# Design review: a minibinder against a DUF4242 domain-containing protein

The target is a DUF4242 domain-containing protein from the PVC group of bacteria, and the sequence used here may be a single domain of it.

Target sequence: MKAMAKFMCTHTLPAGKFSADQLRQFAQAAQQDPAVKGYRSFANLAEGKAVCVMEAANKDAVAAWFQKMGMPFDSITKVELEGERGTIQTA

Starting design, a 91-residue minibinder: SEKRKKILIKLSKIQLKKLKKAKTAEDIKKIAHILIPILEKYKEPGDEIVFNMIGLVKQVLKLIDSVDDLEDLKNYFINKLEINIKKKANS

This is the structural model for those sequences.
């Protein structure tokens, strides 16, 4: 099908003001979107820090989705490699 | 274009100056509602900075009525807006 890449997205959110339910809503919306899918997210909402790995055809699709959903970001970076429990593999 | 970039920066700086003087949630909302159509008008394909600014303004509007500390949210908005305006000027 259409080739998808992973994009590591970093976010600084207003500390303590962004709720877990809001994050769940973003995750659900991403899974229903025709252009992006959520792969994995990590967050500490008390500190206002989040990292979301999104799947999409290109970086512009991820940025457009964040704009649509009202989610500002610090960076969107294509993922080349990923590691899990000591194993590194091509993403 | 360079002309459109200069206009966007000028208009955004006017709103940033107003934001620094804002005292109420209503003041901040008015600024946000002025910023969105400006950003949408000057948004171009692939312009991650403008996409990010739209996302930022939408996020502030989602949070503004439920935050404990309005001043804290305002300072977050000011800081992120300053960063994005500087990035846009240097793009």
């Amino acid at each position: 099908m259409k080739a998808m890449a992973k994009f590591m997205c970093t976010h600084t959110l207003p500390a303590g003001k962004f709720s877990a339910d809001q994050l769940r809503q973003f995750a659900q919306a991403a899974q229903q979107d025709p252009a992006v899918k959520g792969y994995r997210s990590f967050a500490n909402l008390a500190e206002g820090k989040a990292v979301c790995v999104m799947e999409a055809a290109n970086k512009d699709a991820v940025a457009a989705w964040f704009q649509k959903m009202g989610m500002p970001f610090d960076s969107i970076t294509k993922v080349e490699l990923e590691g899990e429990r000591g194993t590194i593999q091509t993403a | 274009s360079e002309k459109r970039k200069k206009i966007l920066i000028k208009l955004s700086k006017i709103q940033l100056k107003k934001l620094k003087k804002a005292k109420t949630a209503e003041d901040i909302k008015k600024i946000a509602h002025i910023l969105i159509p400006i950003l949408e008008k000057y948004k171009e394909p692939g312009d991650e900075i403008v996409f990010n600014m739209i996302g930022l303004v939408k996020q502030v509007l989602k949070l503004i009525d439920s935050v404990d500390d309005l001043e804290d949210l305002k300072n977050y908005f000011i800081n992120k807006l300053e960063i994005n305006i500087k990035k846009k000027a240097n793009s």

The site combines two parts of the target: a strand, loop and helix running from Thr12 to Gln22, and a helix, loop and strand running from Lys59 to Ile76. The binder faces them mainly with its third and fourth helices. All structures and binding outcomes here are computed predictions, with no affinity measurements behind them.

## Trial 1: Q59L

Q59L, in binder helix 3, is expected to enhance affinity greatly over the starting design. Gln59 lies against target Pro14 and Pro72; leucine keeps both contacts and adds target Phe18, although binder Asn52 and Leu56 ease away from Pro72. A nonpolar side chain probably suits these rings better than an amide that must shed water. The substitution is carried forward.

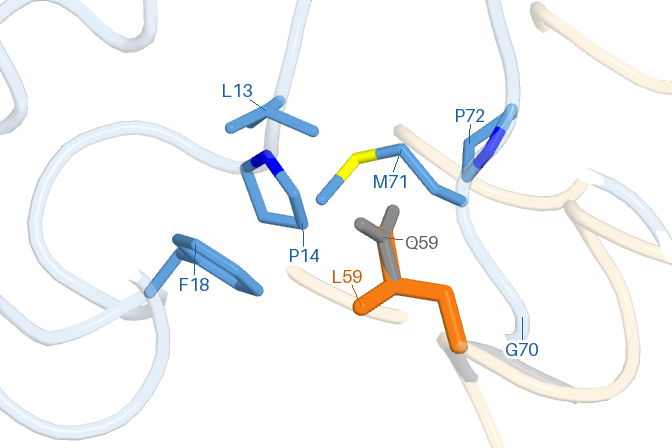
Q59L, with the old side chain in gray, the new one in orange, and target residues including Pro14, Phe18 and Pro72 in blue. In every panel, a dashed line is a polar contact in that particular model; a bond that most other predictions lack is treated as absent in the text.

## Trial 2: I54Q

The predicted effect of I54Q, in helix 3, is strongly negative relative to the best design so far. Either side chain rests on target Gln67, but binder Lys62 loses its hydrogen bond to the backbone of target Met69. These contacts do not explain so large a drop. Ile54 stays.

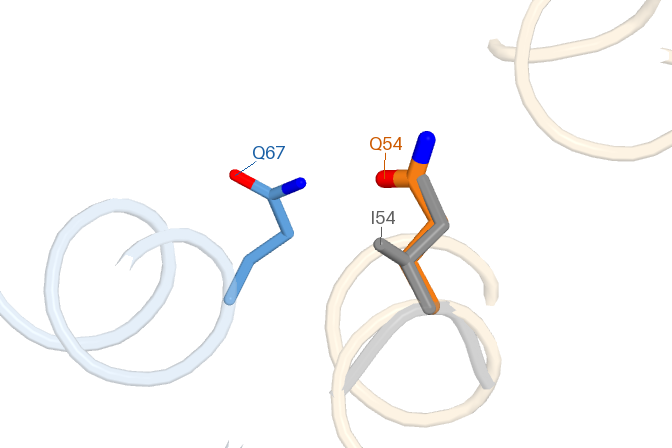
I54Q beside target Gln67.

## Trial 3: F51L

F51L, also in helix 3, is expected to reduce affinity. Phe51 covers Ala63, Ala64 and Gln67 on the target helix, whereas leucine misses Ala64. Small alanine side chains leave a shallow surface that a broad ring probably covers better, and Phe51 is kept.

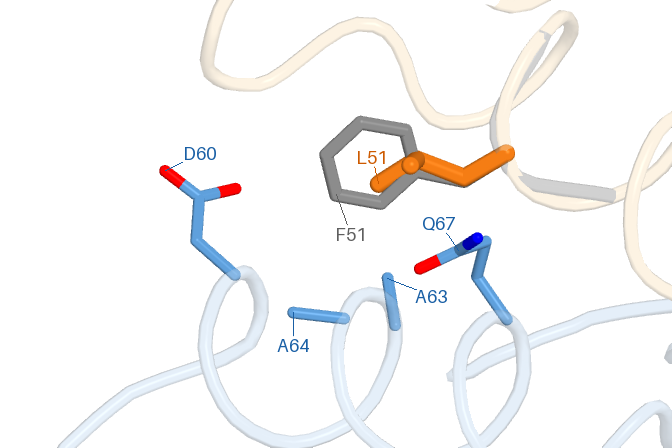
F51L with target Ala63, Ala64 and Gln67.

## Trial 4: Y76K

For Y76K, in helix 4, the predicted effect is strongly negative. Tyr76 hydrogen-bonds to the backbone of target Thr12 and lies along Thr12, Leu13 and Pro14. With lysine, the binder cannot be placed reliably, so its new contacts are unknown. A flexible, charged chain is presumably a poor substitute for the ring. Tyr76 remains.

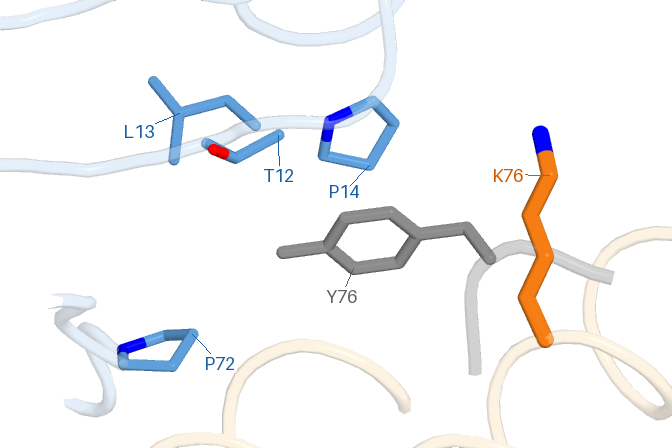
Y76K near target Thr12, Leu13 and Pro14.

## Trial 5: L63F

Introducing L63F into helix 3 is expected to reduce affinity. Leu63 touches target Pro14 and Lys17; phenylalanine keeps Lys17 but trades Pro14 for Phe18 and Gln22. Binder Lys62 also loses its bond to target Met69, and binder Leu73 leaves target Lys17. The ring seems to unsettle its neighbors, and leucine is retained.

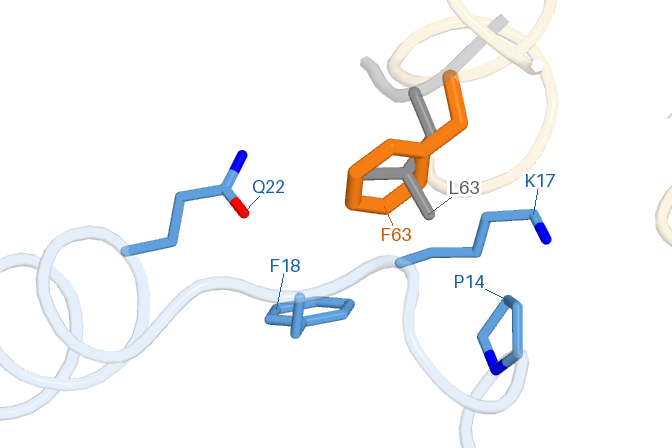
L63F among target Pro14, Lys17, Phe18 and Gln22.

## Trial 6: L56D

L56D, in helix 3, has a strongly negative predicted effect. Leu56 only grazes target Pro72, and aspartate sits against it more fully. Meanwhile, binder Phe51 leaves target Ala63 and Ala64, and binder Lys58 loses its hydrogen bond to the backbone of target Gln67. A charge beside the nonpolar proline may be costly enough to shift the helix. Leu56 stays.

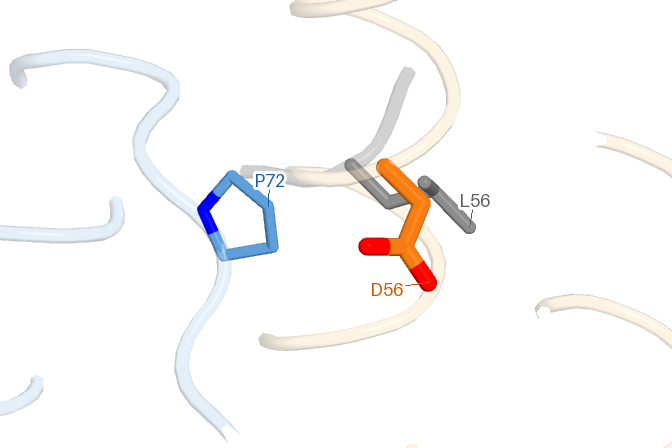
L56D next to target Pro72.

## Trial 7: L63W

L63W is expected to reduce affinity sharply. Like phenylalanine, tryptophan contacts target Lys17, Phe18 and Gln22 and gives up Pro14. Binder Lys62 loses its bond to target Met69, binder Asp72 its salt bridge to target Lys17, and binder Leu73 its contact with target Pro14. The larger ring fares worse, suggesting limited room at this point on helix 3. Leu63 is kept.

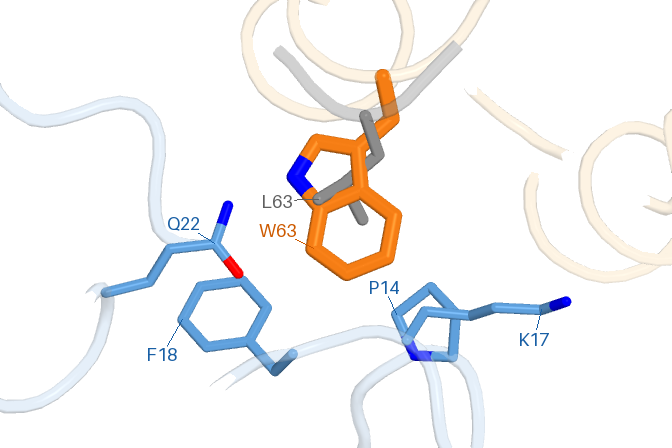
L63W with target Pro14, Lys17, Phe18 and Gln22.

## Trial 8: N52F

The predicted effect of N52F, in helix 3, is strongly negative. Asn52 touches target Phe73 and hydrogen-bonds to its backbone; phenylalanine meets target Pro72 and Phe73 but cannot form that bond. Binder Lys80 also loses its salt bridge to target Asp74, while binder Glu40 gains a hydrogen bond to target Gln67. The lost polar contacts apparently outweigh the gains, and Asn52 remains.

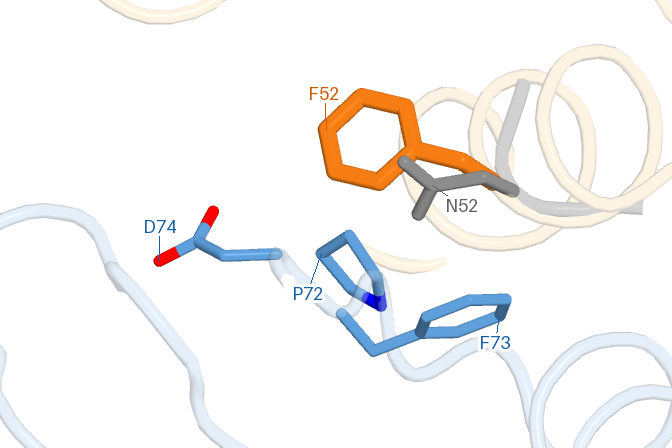
N52F beside target Pro72, Phe73 and Asp74.

## Trial 9: L73K

L73K, in helix 4, is expected to reduce affinity. Leu73 rests on target Pro14 and Lys17, while lysine scarcely reaches Lys17. That target residue switches its salt bridge from binder Asp72 to Asp69 and leaves binder Val67; binder Leu59 also loses target Pro14. Poorer nonpolar packing and repulsion between the lysines are plausible causes. The substitution is dropped.

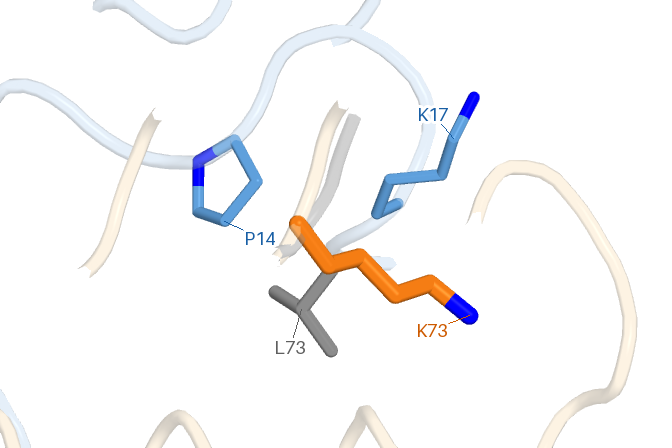
L73K near target Pro14 and Lys17.

## Trial 10: K80R

For K80R, in helix 4, the predicted effect is positive. Arginine preserves the lysine's salt bridge with target Asp74 and adds contact with target Thr12, while binder Phe51 gains target Phe73. The broad guanidinium group may let one side chain pair with the acid and cover the nearby strand. K80R joins Q59L in the best design so far.

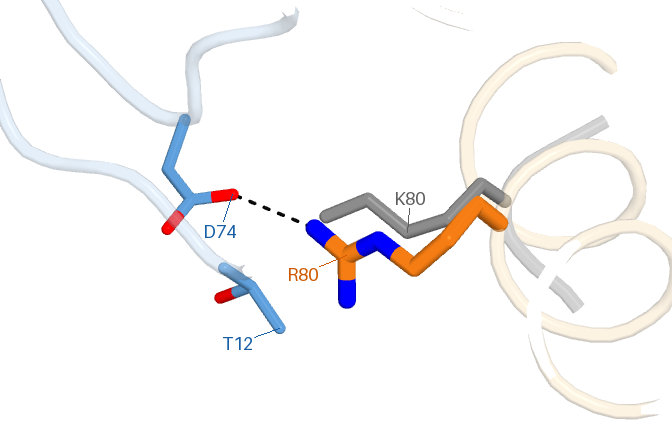
K80R with target Thr12 and Asp74.

## Trial 11: Y76K

Y76K, now tried alongside binder Arg80, is again expected to reduce affinity greatly. It removes the tyrosine that bonds to the backbone of target Thr12 and covers Thr12 through Pro14, and no dependable binding arrangement emerges. Arginine's added contact with Thr12 does not appear to compensate. Tyr76 stays.

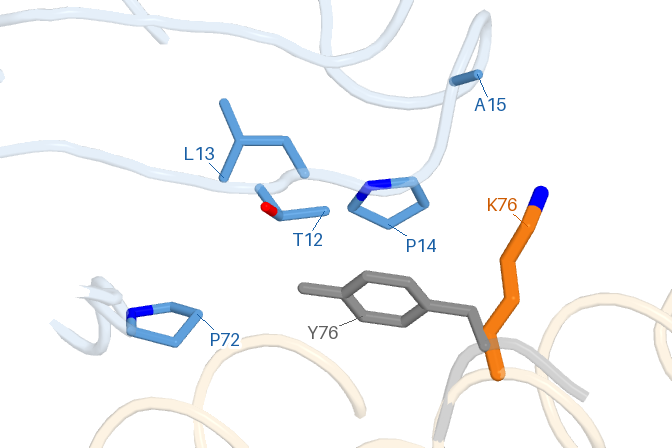
Y76K beside target Thr12, Leu13, Pro14 and Ala15.

## Trial 12: N52Q

N52Q has a negative predicted effect. From helix 3, glutamine keeps asparagine's contact and backbone hydrogen bond with target Phe73 and adds a bond to the backbone of target Asp74. The contacts alone do not explain the decline, though a longer side chain may cost more to hold in place. Asn52 is retained.

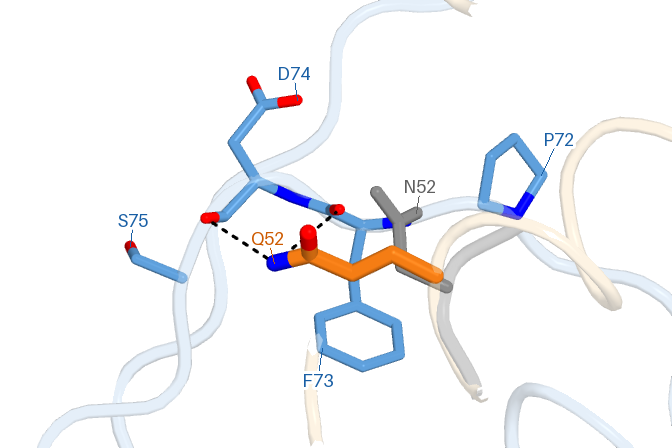
N52Q with target Pro72, Phe73, Asp74 and Ser75.

## Trial 13: L56M

L56M is expected to leave affinity essentially unchanged. Methionine settles against target Pro72, which leucine only brushes. Taken with the aspartate result, this suggests that staying nonpolar matters more at this helix 3 position than making closer contact. The best design so far keeps Leu56.

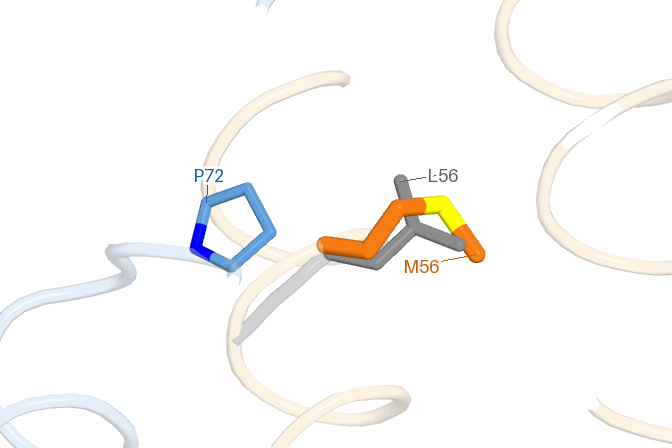
L56M beside target Pro72.

## Trial 14: E48N

The predicted effect of E48N, in helix 3, is negative. Glu48 forms a salt bridge with target Lys59 and lies against both it and target Phe73. Asparagine retains only Phe73, which binder Phe51 no longer contacts. Loss of the charge pair with this shorter, neutral side chain is the likely cause. Glu48 stays.

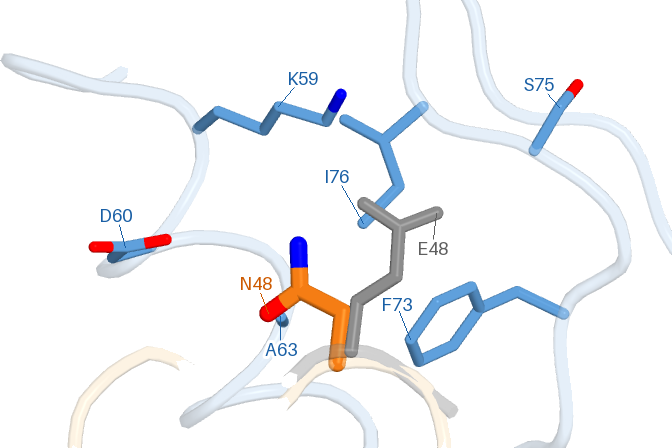
E48N with target residues including Lys59 and Phe73.

## Trial 15: Y76W

Y76W has a roughly neutral predicted effect. Tryptophan hydrogen-bonds to the backbone of target Leu13 instead of Thr12, and still covers Leu13 and Pro14. Binder Leu56 gains target Pro72 as binder Leu59 loses target Pro14. Given the lysine results, this helix 4 position seems to suit an aromatic ring bearing a hydrogen-bond donor. Tyr76 is kept.

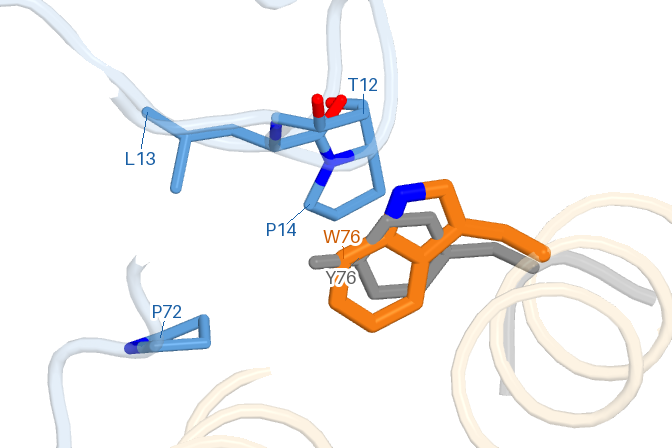
Y76W near target Thr12, Leu13 and Pro14.

## Trial 16: L59Y

L59Y, in helix 3, is expected to reduce affinity severely. Tyrosine keeps leucine's contacts with target Pro14, Phe18 and Pro72 and adds Leu13. Binder Leu56 gains target Pro72, and binder Lys87 bonds to the backbone of target Asp74. However, binder Leu63 loses target Pro14 and Lys17, and binder Phe51 loses target Phe73. The bulky ring may wedge the surfaces apart. Leu59 remains.

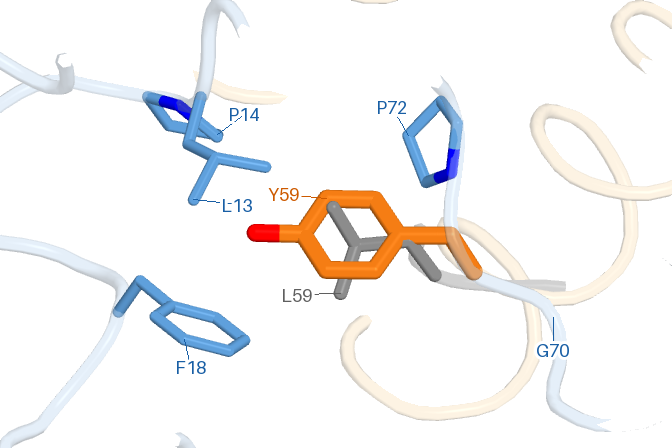
L59Y among target Leu13, Pro14, Phe18 and Pro72.

## Trial 17: L59I

With L59I, the predicted effect is negative. Isoleucine keeps target Phe18 and Pro72 but misses Pro14, and binder Lys62 loses its bond to target Met69. Since the two side chains are equal in size, branching nearer the backbone probably makes for a poorer fit. Leucine is retained.

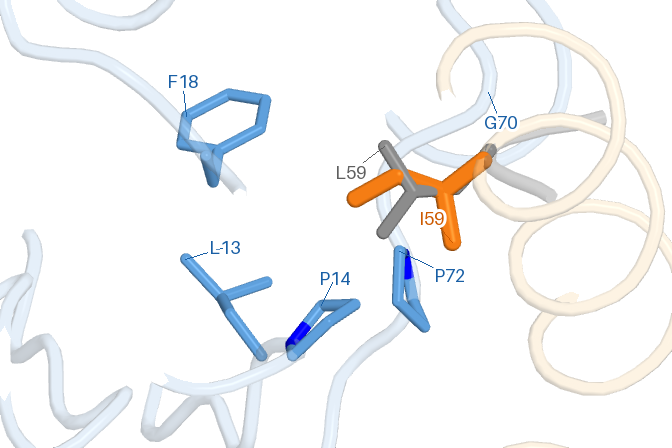
L59I with target Pro14, Phe18 and Pro72.

## Trial 18: K62R

K62R, in helix 3, is expected to make little difference to affinity. Lys62 hydrogen-bonds to the backbone of target Met69, whereas arginine only skims target Gln22 and Met69. The bond therefore looks dispensable, and its loss alone is unlikely to explain the earlier declines. Lys62 stays.

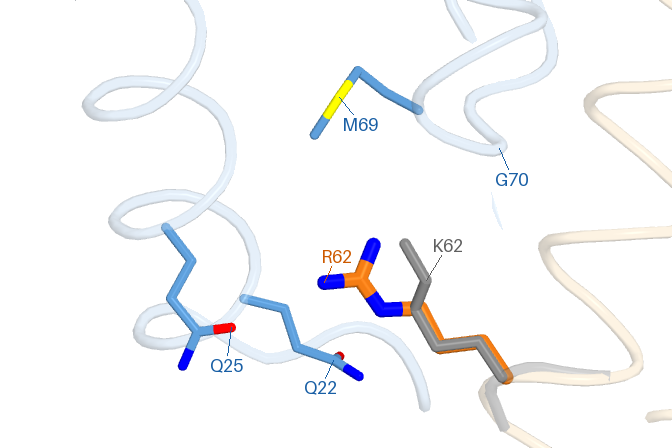
K62R near target Gln22 and Met69.

## The final design

The best design overall is Q59L/K80R. Its interface is modelled with confidence, and the two substitutions together are expected to enhance affinity greatly over the start.

Final sequence: SEKRKKILIKLSKIQLKKLKKAKTAEDIKKIAHILIPILEKYKEPGDEIVFNMIGLVKLVLKLIDSVDDLEDLKNYFINRLEINIKKKANS

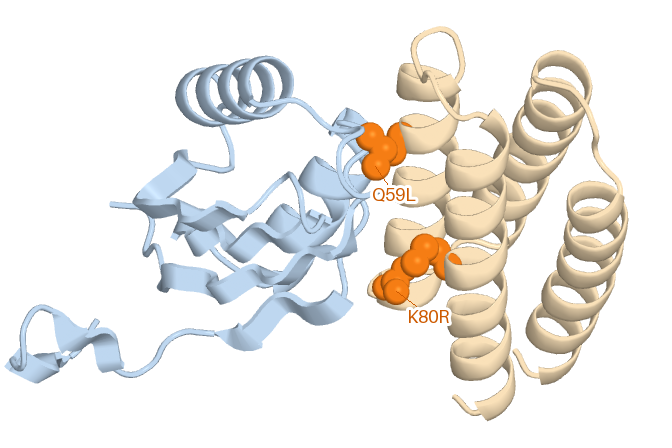
The final complex, with the target in pale blue, the binder in pale orange, and the Q59L/K80R side chains as orange spheres.

## What this target wants from a binder

The predictions favor a closely fitted nonpolar center over target Pro14, Phe18 and Pro72. At binder position 59, leucine outperforms glutamine, isoleucine and tyrosine. Binder Leu63 and Leu73 extend this patch across target Pro14 and Lys17. Aromatic residues flank it: binder Phe51 covers the target helix, while tyrosine or tryptophan at binder position 76 lies along the target strand and bonds to its backbone.

Around this center, the favored polar pairings are binder Glu48 with target Lys59, binder Asn52 with the backbone of target Phe73, and binder Arg80 with target Asp74. On the binder, position 54 prefers isoleucine to glutamine, position 56 accepts leucine or methionine, and position 62 accepts lysine or arginine.

The predictions argue against aromatic rings at binder positions 52, 59 and 63, aspartate at 56, and lysine at 73 or 76. Several larger side chains reach more of the target yet lower predicted affinity, so each substitution is best judged together with what happens to its neighbors' contacts.